Substitutions in a minibinder against a DUF86 domain-containing protein

The target is a DUF86 domain-containing protein from Actinomycetota.

Target sequence: MSRHDGDRLDDITAAIHAIRTHTERGPVSDALVRDAVRIRLLEIGEAVKALDAELTVSEPEIPWRQLTA

Starting binder: MNRDEFIKKVTKDHNKLVKELNKAAKKASSEKSKRYVEIFEELSEIYDNLVEEFKKAKDSPSEDYFELKSDALGLIEDIQILLLKSL

Co-folded model of the target and the binder:
């Protein structure tokens, strides 16, 4: 398993832990819990999609602008 | 669809995914595939906890609450399907 795959899997695990923390405290506010859980699930989905493309050329070097400010 | 019918449907749909995972997990030998199985199982626990909240939410505003919670269930299923495709 590549180092990049391991980092993505670790990020997914951290997002799952965050979801568990929110849902274990119970509904402090339904809207807050819902939004937090949804955001984390979207993050997990994107990370899994990136793992699915393990042989796909990652094009983050595409010159979408040097990180200039 | 009422709450009981919704709960039965999502439980049945998720059980199918869990059965597919159990089959794939028997063949998971690499570190990456074992991590996928673990993540799927952790997501399944979250799924089950959310369904239990739906069962117990008798006093909650029903329509917005169920719609937003059902969206989370759908996202989990989508992620689990992606994990299965990678196994």
């Amino acid at each position: 398993m590549s180092r990049h795959d391991g980092d993505r899997l670790d990020d997914i695990t951290a997002a799952i832990h965050a979801i568990r923390t929110h849902t274990e405290r119970g509904p402090v506010s339904d809207a807050l819990v819902r939004d937090a859980v949804r955001i984390r699930l979207l993050e997990i989905g994107e990370a899994v999609k990136a793992l699915d493309a393990e042989l796909t050329v990652s094009e983050p070097e595409i010159p979408w602008r040097q990180l200039t400010a | 669809m009422n709450r009981d019918e919704f709960i039965k449907k999502v439980t049945k749909d998720h059980n199918k995914l869990v059965k597919e995972l159990n089959k794939a997990a028997k063949k998971a030998s690499s570190e990456k595939s074992k991590r996928y199985v673990e993540i799927f199982e952790e997501l399944s626990e979250i799924y089950d906890n959310l369904v239990e909240e739906f069962k117990k939410a008798k006093d909650s505003p029903s329509e917005d609450y169920f719609e937003l919670k059902s969206d989370a269930l759908g996202l989990i299923e989508d992620i689990q399907i992606l994990l299965l495709k990678s196994l």

All structures and binding changes here come from computer predictions, not from experiments.

The first mutant is I39L+I46R. In the binder's second helix, I39 touches target I12 and I16, and I46 touches target I19. According to the prediction, the pair makes the binder far worse at holding the target. No reliable binding pose emerges, so I can only suspect that the charged arginine is a poor partner for this hydrophobic stretch.

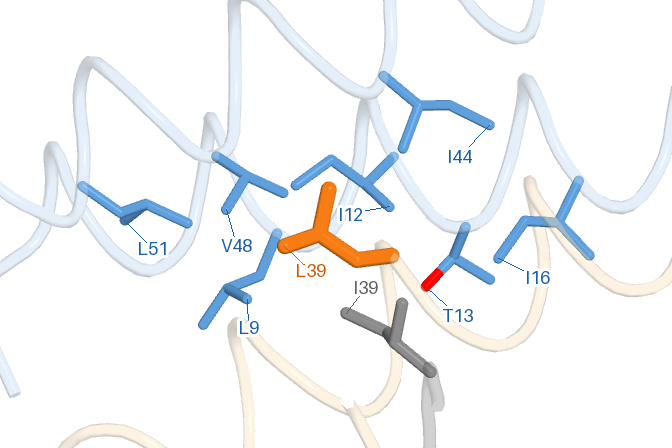
I39L overlaid on the earlier pose near target I12 and I16, with the old side chain gray, the new one orange and target residues blue. In every panel, a dashed line is a polar contact in that particular model; some don't hold up in repeat predictions, and the text doesn't count them.

K32I+E42V replaces two charged residues: K32 touches target M1 and forms a salt bridge with D5, while E42 touches target I16 and bridges to R20. Versus the starting design, this is predicted to be a much weaker binder. The pose shifts, with the isoleucine against target M1 and L9 and the valine against I16 and R20, and binder R35 loses a backbone hydrogen bond. Nonpolar contact apparently cannot make up for the lost charge pairs.

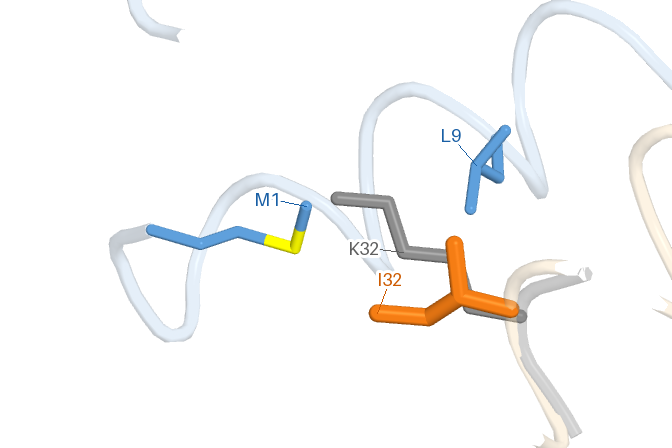
K32I beside target M1 and L9, with the old binder overlaid on the new pose.

Next is R35P+L43K. Binder R35 lies against target L9, hydrogen-bonds to its backbone and to T13, and pairs with D10; binder L43 touches target I16. The way I see it, this is a large loss for predicted binding. No trustworthy pose results. Either substitution could be responsible, since proline disrupts helices and lysine brings charge to a hydrophobic contact.

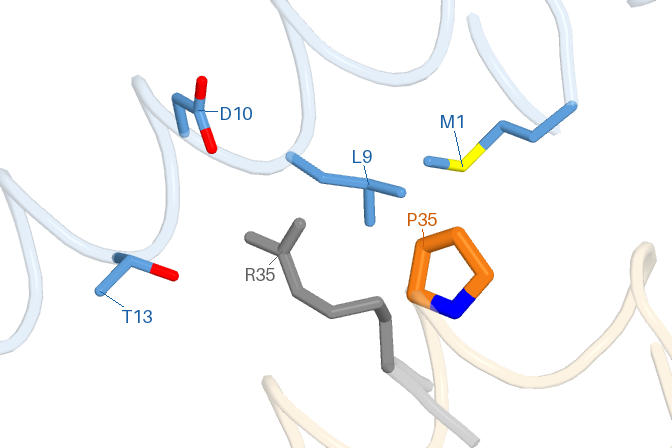
R35P overlaid on the earlier pose near target L9, D10 and T13.

L82F enlarges a third-helix leucine that rests on target V48. The prediction has it weakening the binder's hold. The phenylalanine keeps that contact and also reaches target K49, so the contacts alone don't explain the drop; perhaps the rigid ring fits less comfortably.

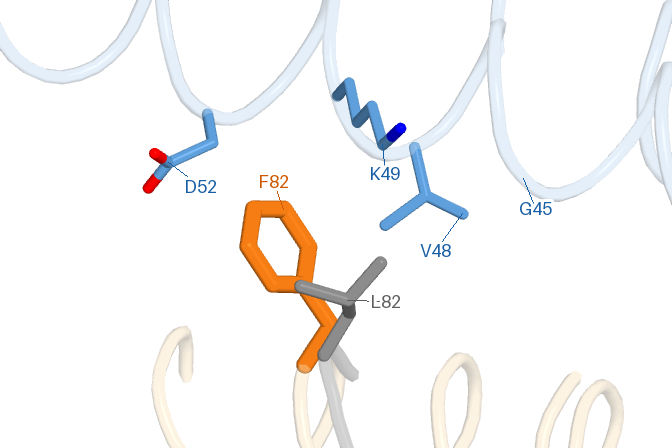
L82F near target V48 and K49.

D71I removes a third-helix aspartate that forms a salt bridge with target R38. Compared with the starting design, this mutant is expected to be the stronger binder, and it becomes the current lead. The pose shifts and I71 settles against target L41, suggesting that a modest hydrophobic side chain is worth more here than the charge pair.

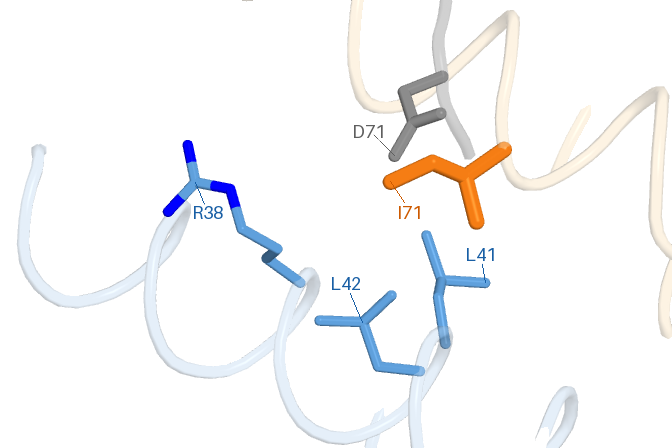
D71I near target R38, L41 and L42, with the old binder overlaid on the new pose.

I71W swaps that isoleucine on target L41 for tryptophan. I read the prediction as a large loss for binding. The ring reaches target R38, L41 and L42, but the binder moves, gaining some contacts while its D64, L68 and L75 lose target R34, V37 and I44, respectively. Tryptophan seems too bulky to let the helix sit as before.

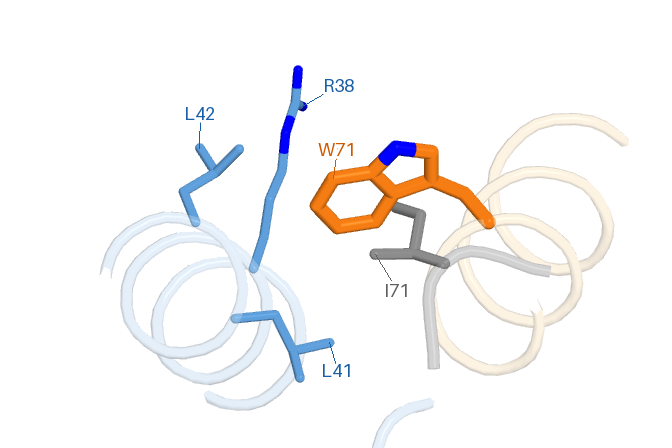
I71W near target R38, L41 and L42, with the old binder overlaid on the new pose.

In Y65I+K85R, the old tyrosine touches target V28 and the old lysine pairs with target D52 and E54. The binder is predicted to hold the target better, so both substitutions join the current lead. I65 still meets target V28, R85 bridges only to target D52, and binder E53 loses contacts with the target's P27 and V28 backbone. Nothing there clearly explains the gain.

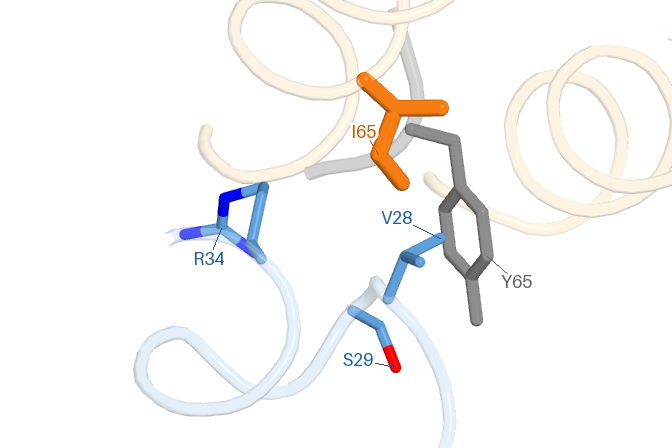
Y65I near target V28, S29 and R34.

R85K restores lysine in place of the arginine paired with target D52. Versus the current lead, it is modelled as an equally good binder, and R85 stays. Lysine makes the same salt bridge. Since this mutant retains Y65I, that substitution likely supplied the preceding gain.

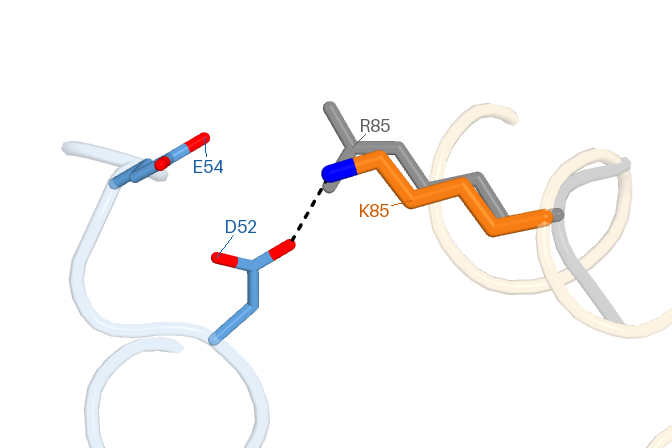
R85K near target D52 and E54.

P61Q alters a binder loop proline that only grazes target S29 and R34. To me, this is a non-event for predicted binding, and it isn't kept. The glutamine touches target S29 and hydrogen-bonds to its backbone, which may merely replace a bond to water.

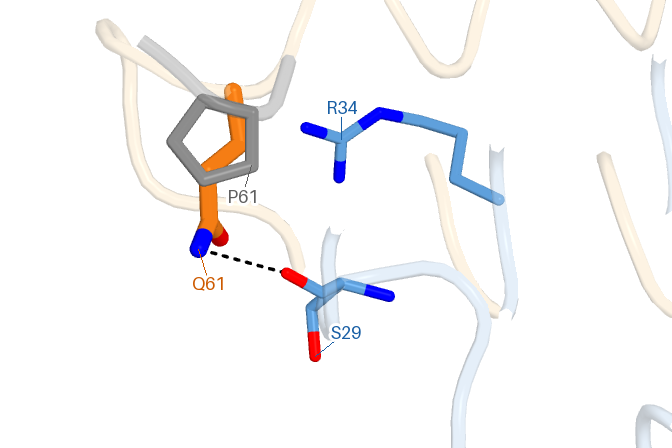
P61Q near target S29 and R34.

K58D+D78S changes a loop lysine with no lasting target contact and an aspartate lying against target V48. By the prediction, the hold is no better or worse, so the current lead stands. Binder D58 makes no consistent contact either, and S78 just brushes target V48 and V57. Neither original side chain looks essential.

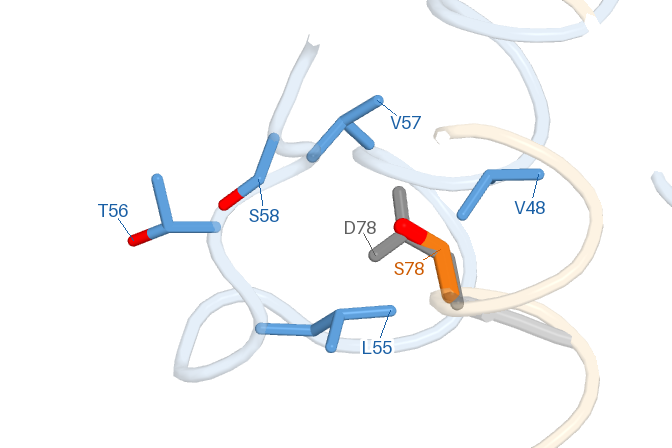
D78S near target V48 and V57.

In L73V+I81W, the leucine has no regular target partner, while the isoleucine touches target L55. Versus the current lead, this mutant is predicted to be the weaker binder. W81 keeps target L55, V73 stays out of contact, and binder E53 and R85 even pick up target P27 and E54. The contacts leave this loss unexplained.

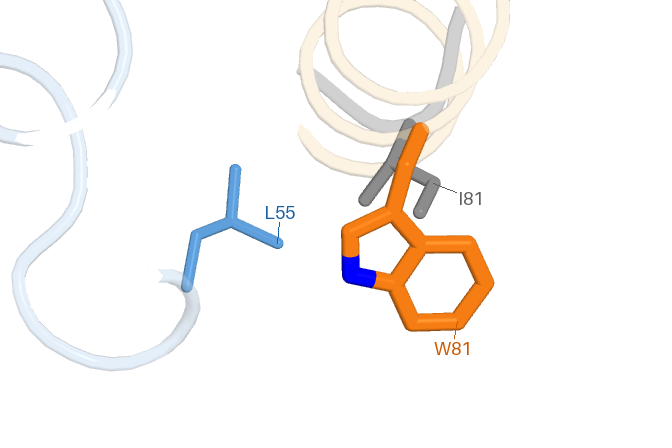
I81W beside target L55.

G74L adds a side chain where the binder's glycine makes no consistent target contact. I see no real change in predicted binding, and the glycine stays. The leucine finds no partner either, which is presumably why it matters so little.

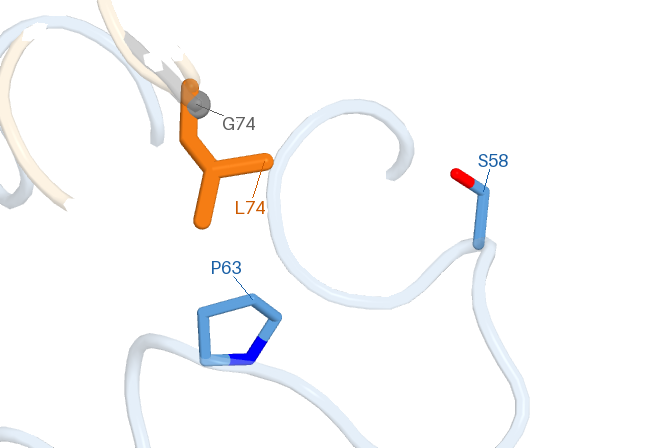
G74L with target S58 and P63.

L43W enlarges the leucine that sits against target I16. According to the prediction, the binder's grip becomes far worse. The tryptophan meets target L41 and I44 instead, and the pose shifts. Despite some new contacts elsewhere, binder R35 loses its hydrogen bonds to target L9 and T13. The ring plausibly levers the second helix out of position.

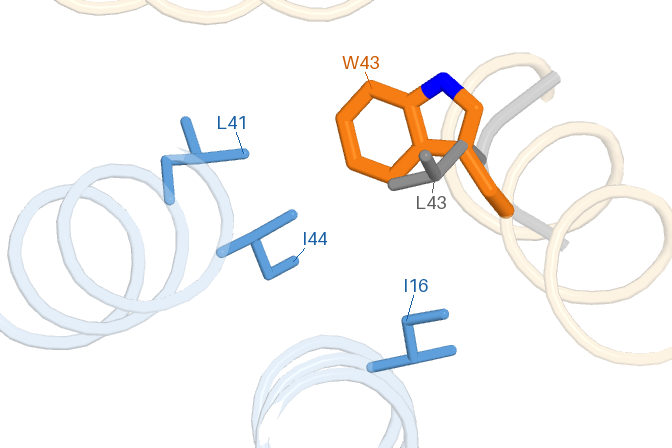
L43W among target I16, L41 and I44.

D78G removes the side chain resting on target V48. The mutant is expected to bind about as well as the current lead and is not adopted. Glycine makes no persistent contact, which suggests, as the serine did, that this position contributes little.

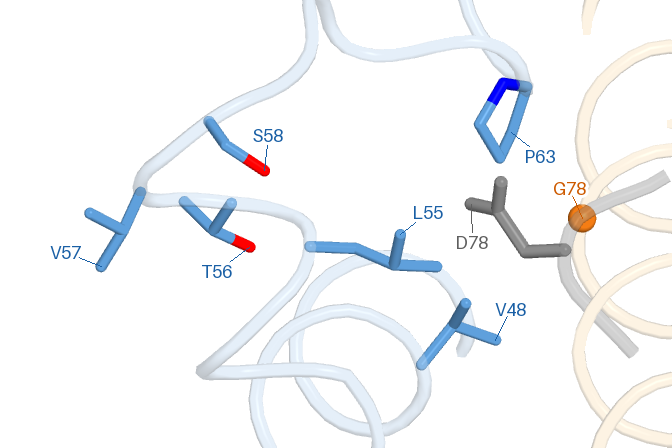
D78G near target V48, L55 and V57.

In E42D+L75I, the glutamate touches target I16 and pairs with R20, and the leucine contacts target L41 and I44. I'd call the pair neutral for predicted binding, so neither is carried forward. All those contacts survive, and I75 adds target G45. Both positions seem to tolerate a new shape with the same chemistry.

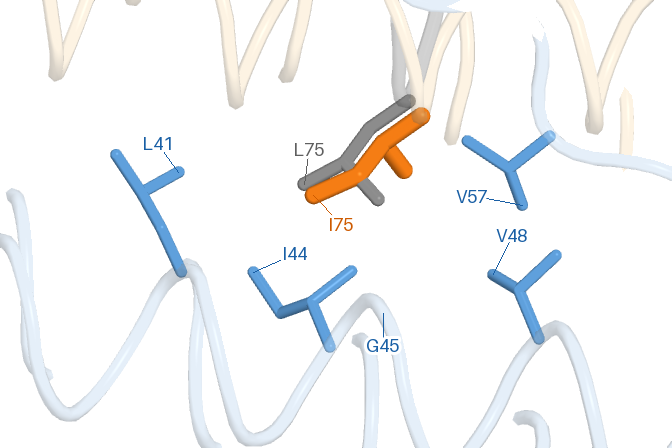
L75I near target L41, I44 and G45.

E31R+I46Y replaces a glutamate touching target M1 and an isoleucine touching target I16 and I19. The computed hold on the target is much worse. R31 hardly reaches target M1, while Y46 contacts target I19, V37 and L41, and binder E53 and L68 lose target V28 and V37. Crowding by the tyrosine is plausible, though the charge reversal could also contribute.

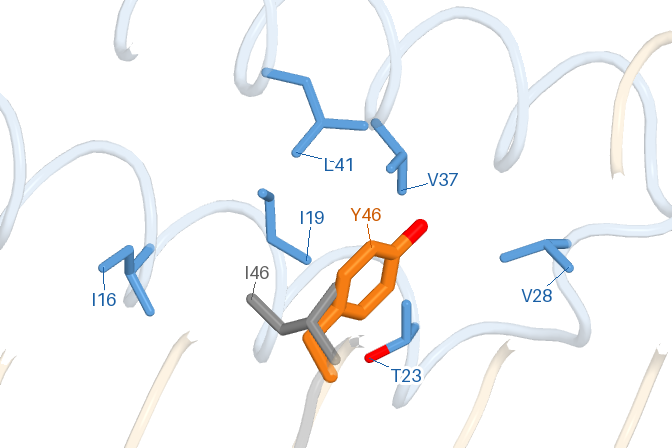
I46Y among target I16, I19, V37 and L41.

K69I+R85H changes a lysine without a stable target contact and the arginine bridging to target D52. Against the current lead, this is predicted to be the stronger binder, and both substitutions are kept. The pose shifts and H85 lies against target L55 and W64, while binder L82 leaves target L55. Histidine's ring may suit that nonpolar patch, but I69, though out of contact, could help indirectly.

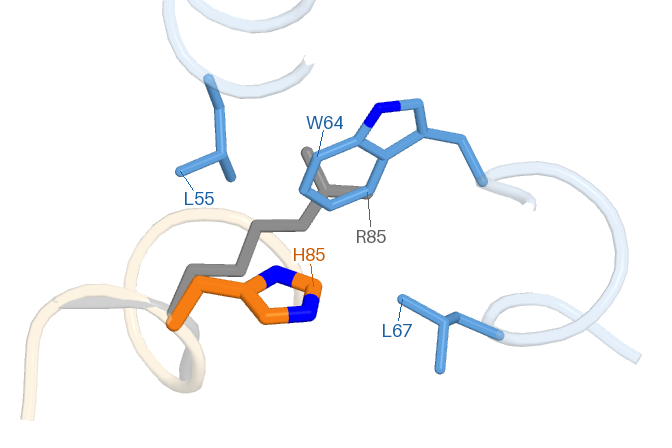
R85H near target L55 and W64, with the old binder overlaid on the new pose.

R35V+L82I replaces the arginine bonded to target L9, D10 and T13, and a leucine now touching target L51. As I see it, this is a loss for predicted binding. V35 retains only nonpolar contact with target L9, while I82 touches target L51, D52 and L55. The missing polar network is the likelier cause, although neither substitution is tested alone.

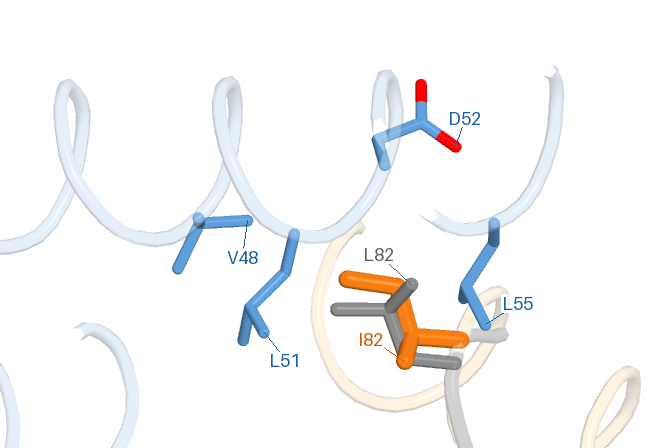
L82I near target L51, D52 and L55.

The best design overall is the start plus Y65I+K69I+D71I+K85H, and it is predicted to bind far better than the starting binder, with a confidently modelled interface.

Final binder: MNRDEFIKKVTKDHNKLVKELNKAAKKASSEKSKRYVEIFEELSEIYDNLVEEFKKAKDSPSEDIFELISIALGLIEDIQILLLHSL

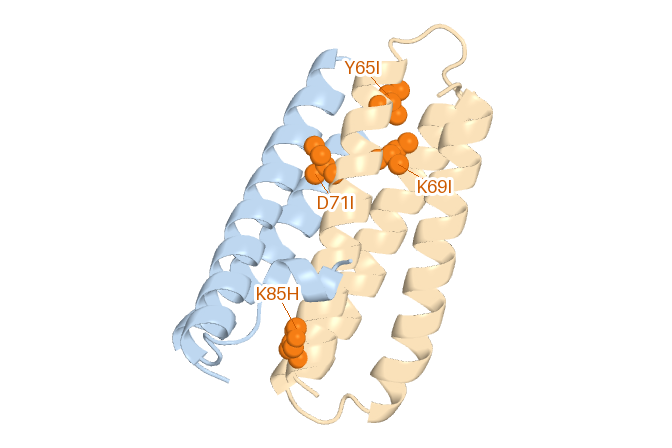
The final complex, with the target pale blue, the binder pale orange and side chains that differ from the start as orange spheres.

The predictions favor a binder with medium-sized aliphatic side chains along two helices. Binder I39, L43 and I46 cover target L9, I12, I16 and I19, while binder L68, I71, L75, I79 and L82 cover target V37, L41, I44, V48 and L51. Isoleucine is favored at binder positions 71 and probably 65, and H85, tested only alongside I69, meets target L55 and W64.

Around that core, they favor complementary polar residues: binder R35 for target D10 and T13, binder K32 for target D5, and an acid at binder position 42 for target R20. Binder E45, D64 and E67 also pair with target arginines but were never varied. The substitutions tried at binder positions 58, 61, 74 and 78 make little predicted difference. Avoid large aromatics at binder positions 43, 71 and 82 and, on the less certain evidence of paired substitutions, at 46 and 81. Those pairs also argue against charge in the hydrophobic core, proline in the second helix, and stripping away that helix's salt bridges.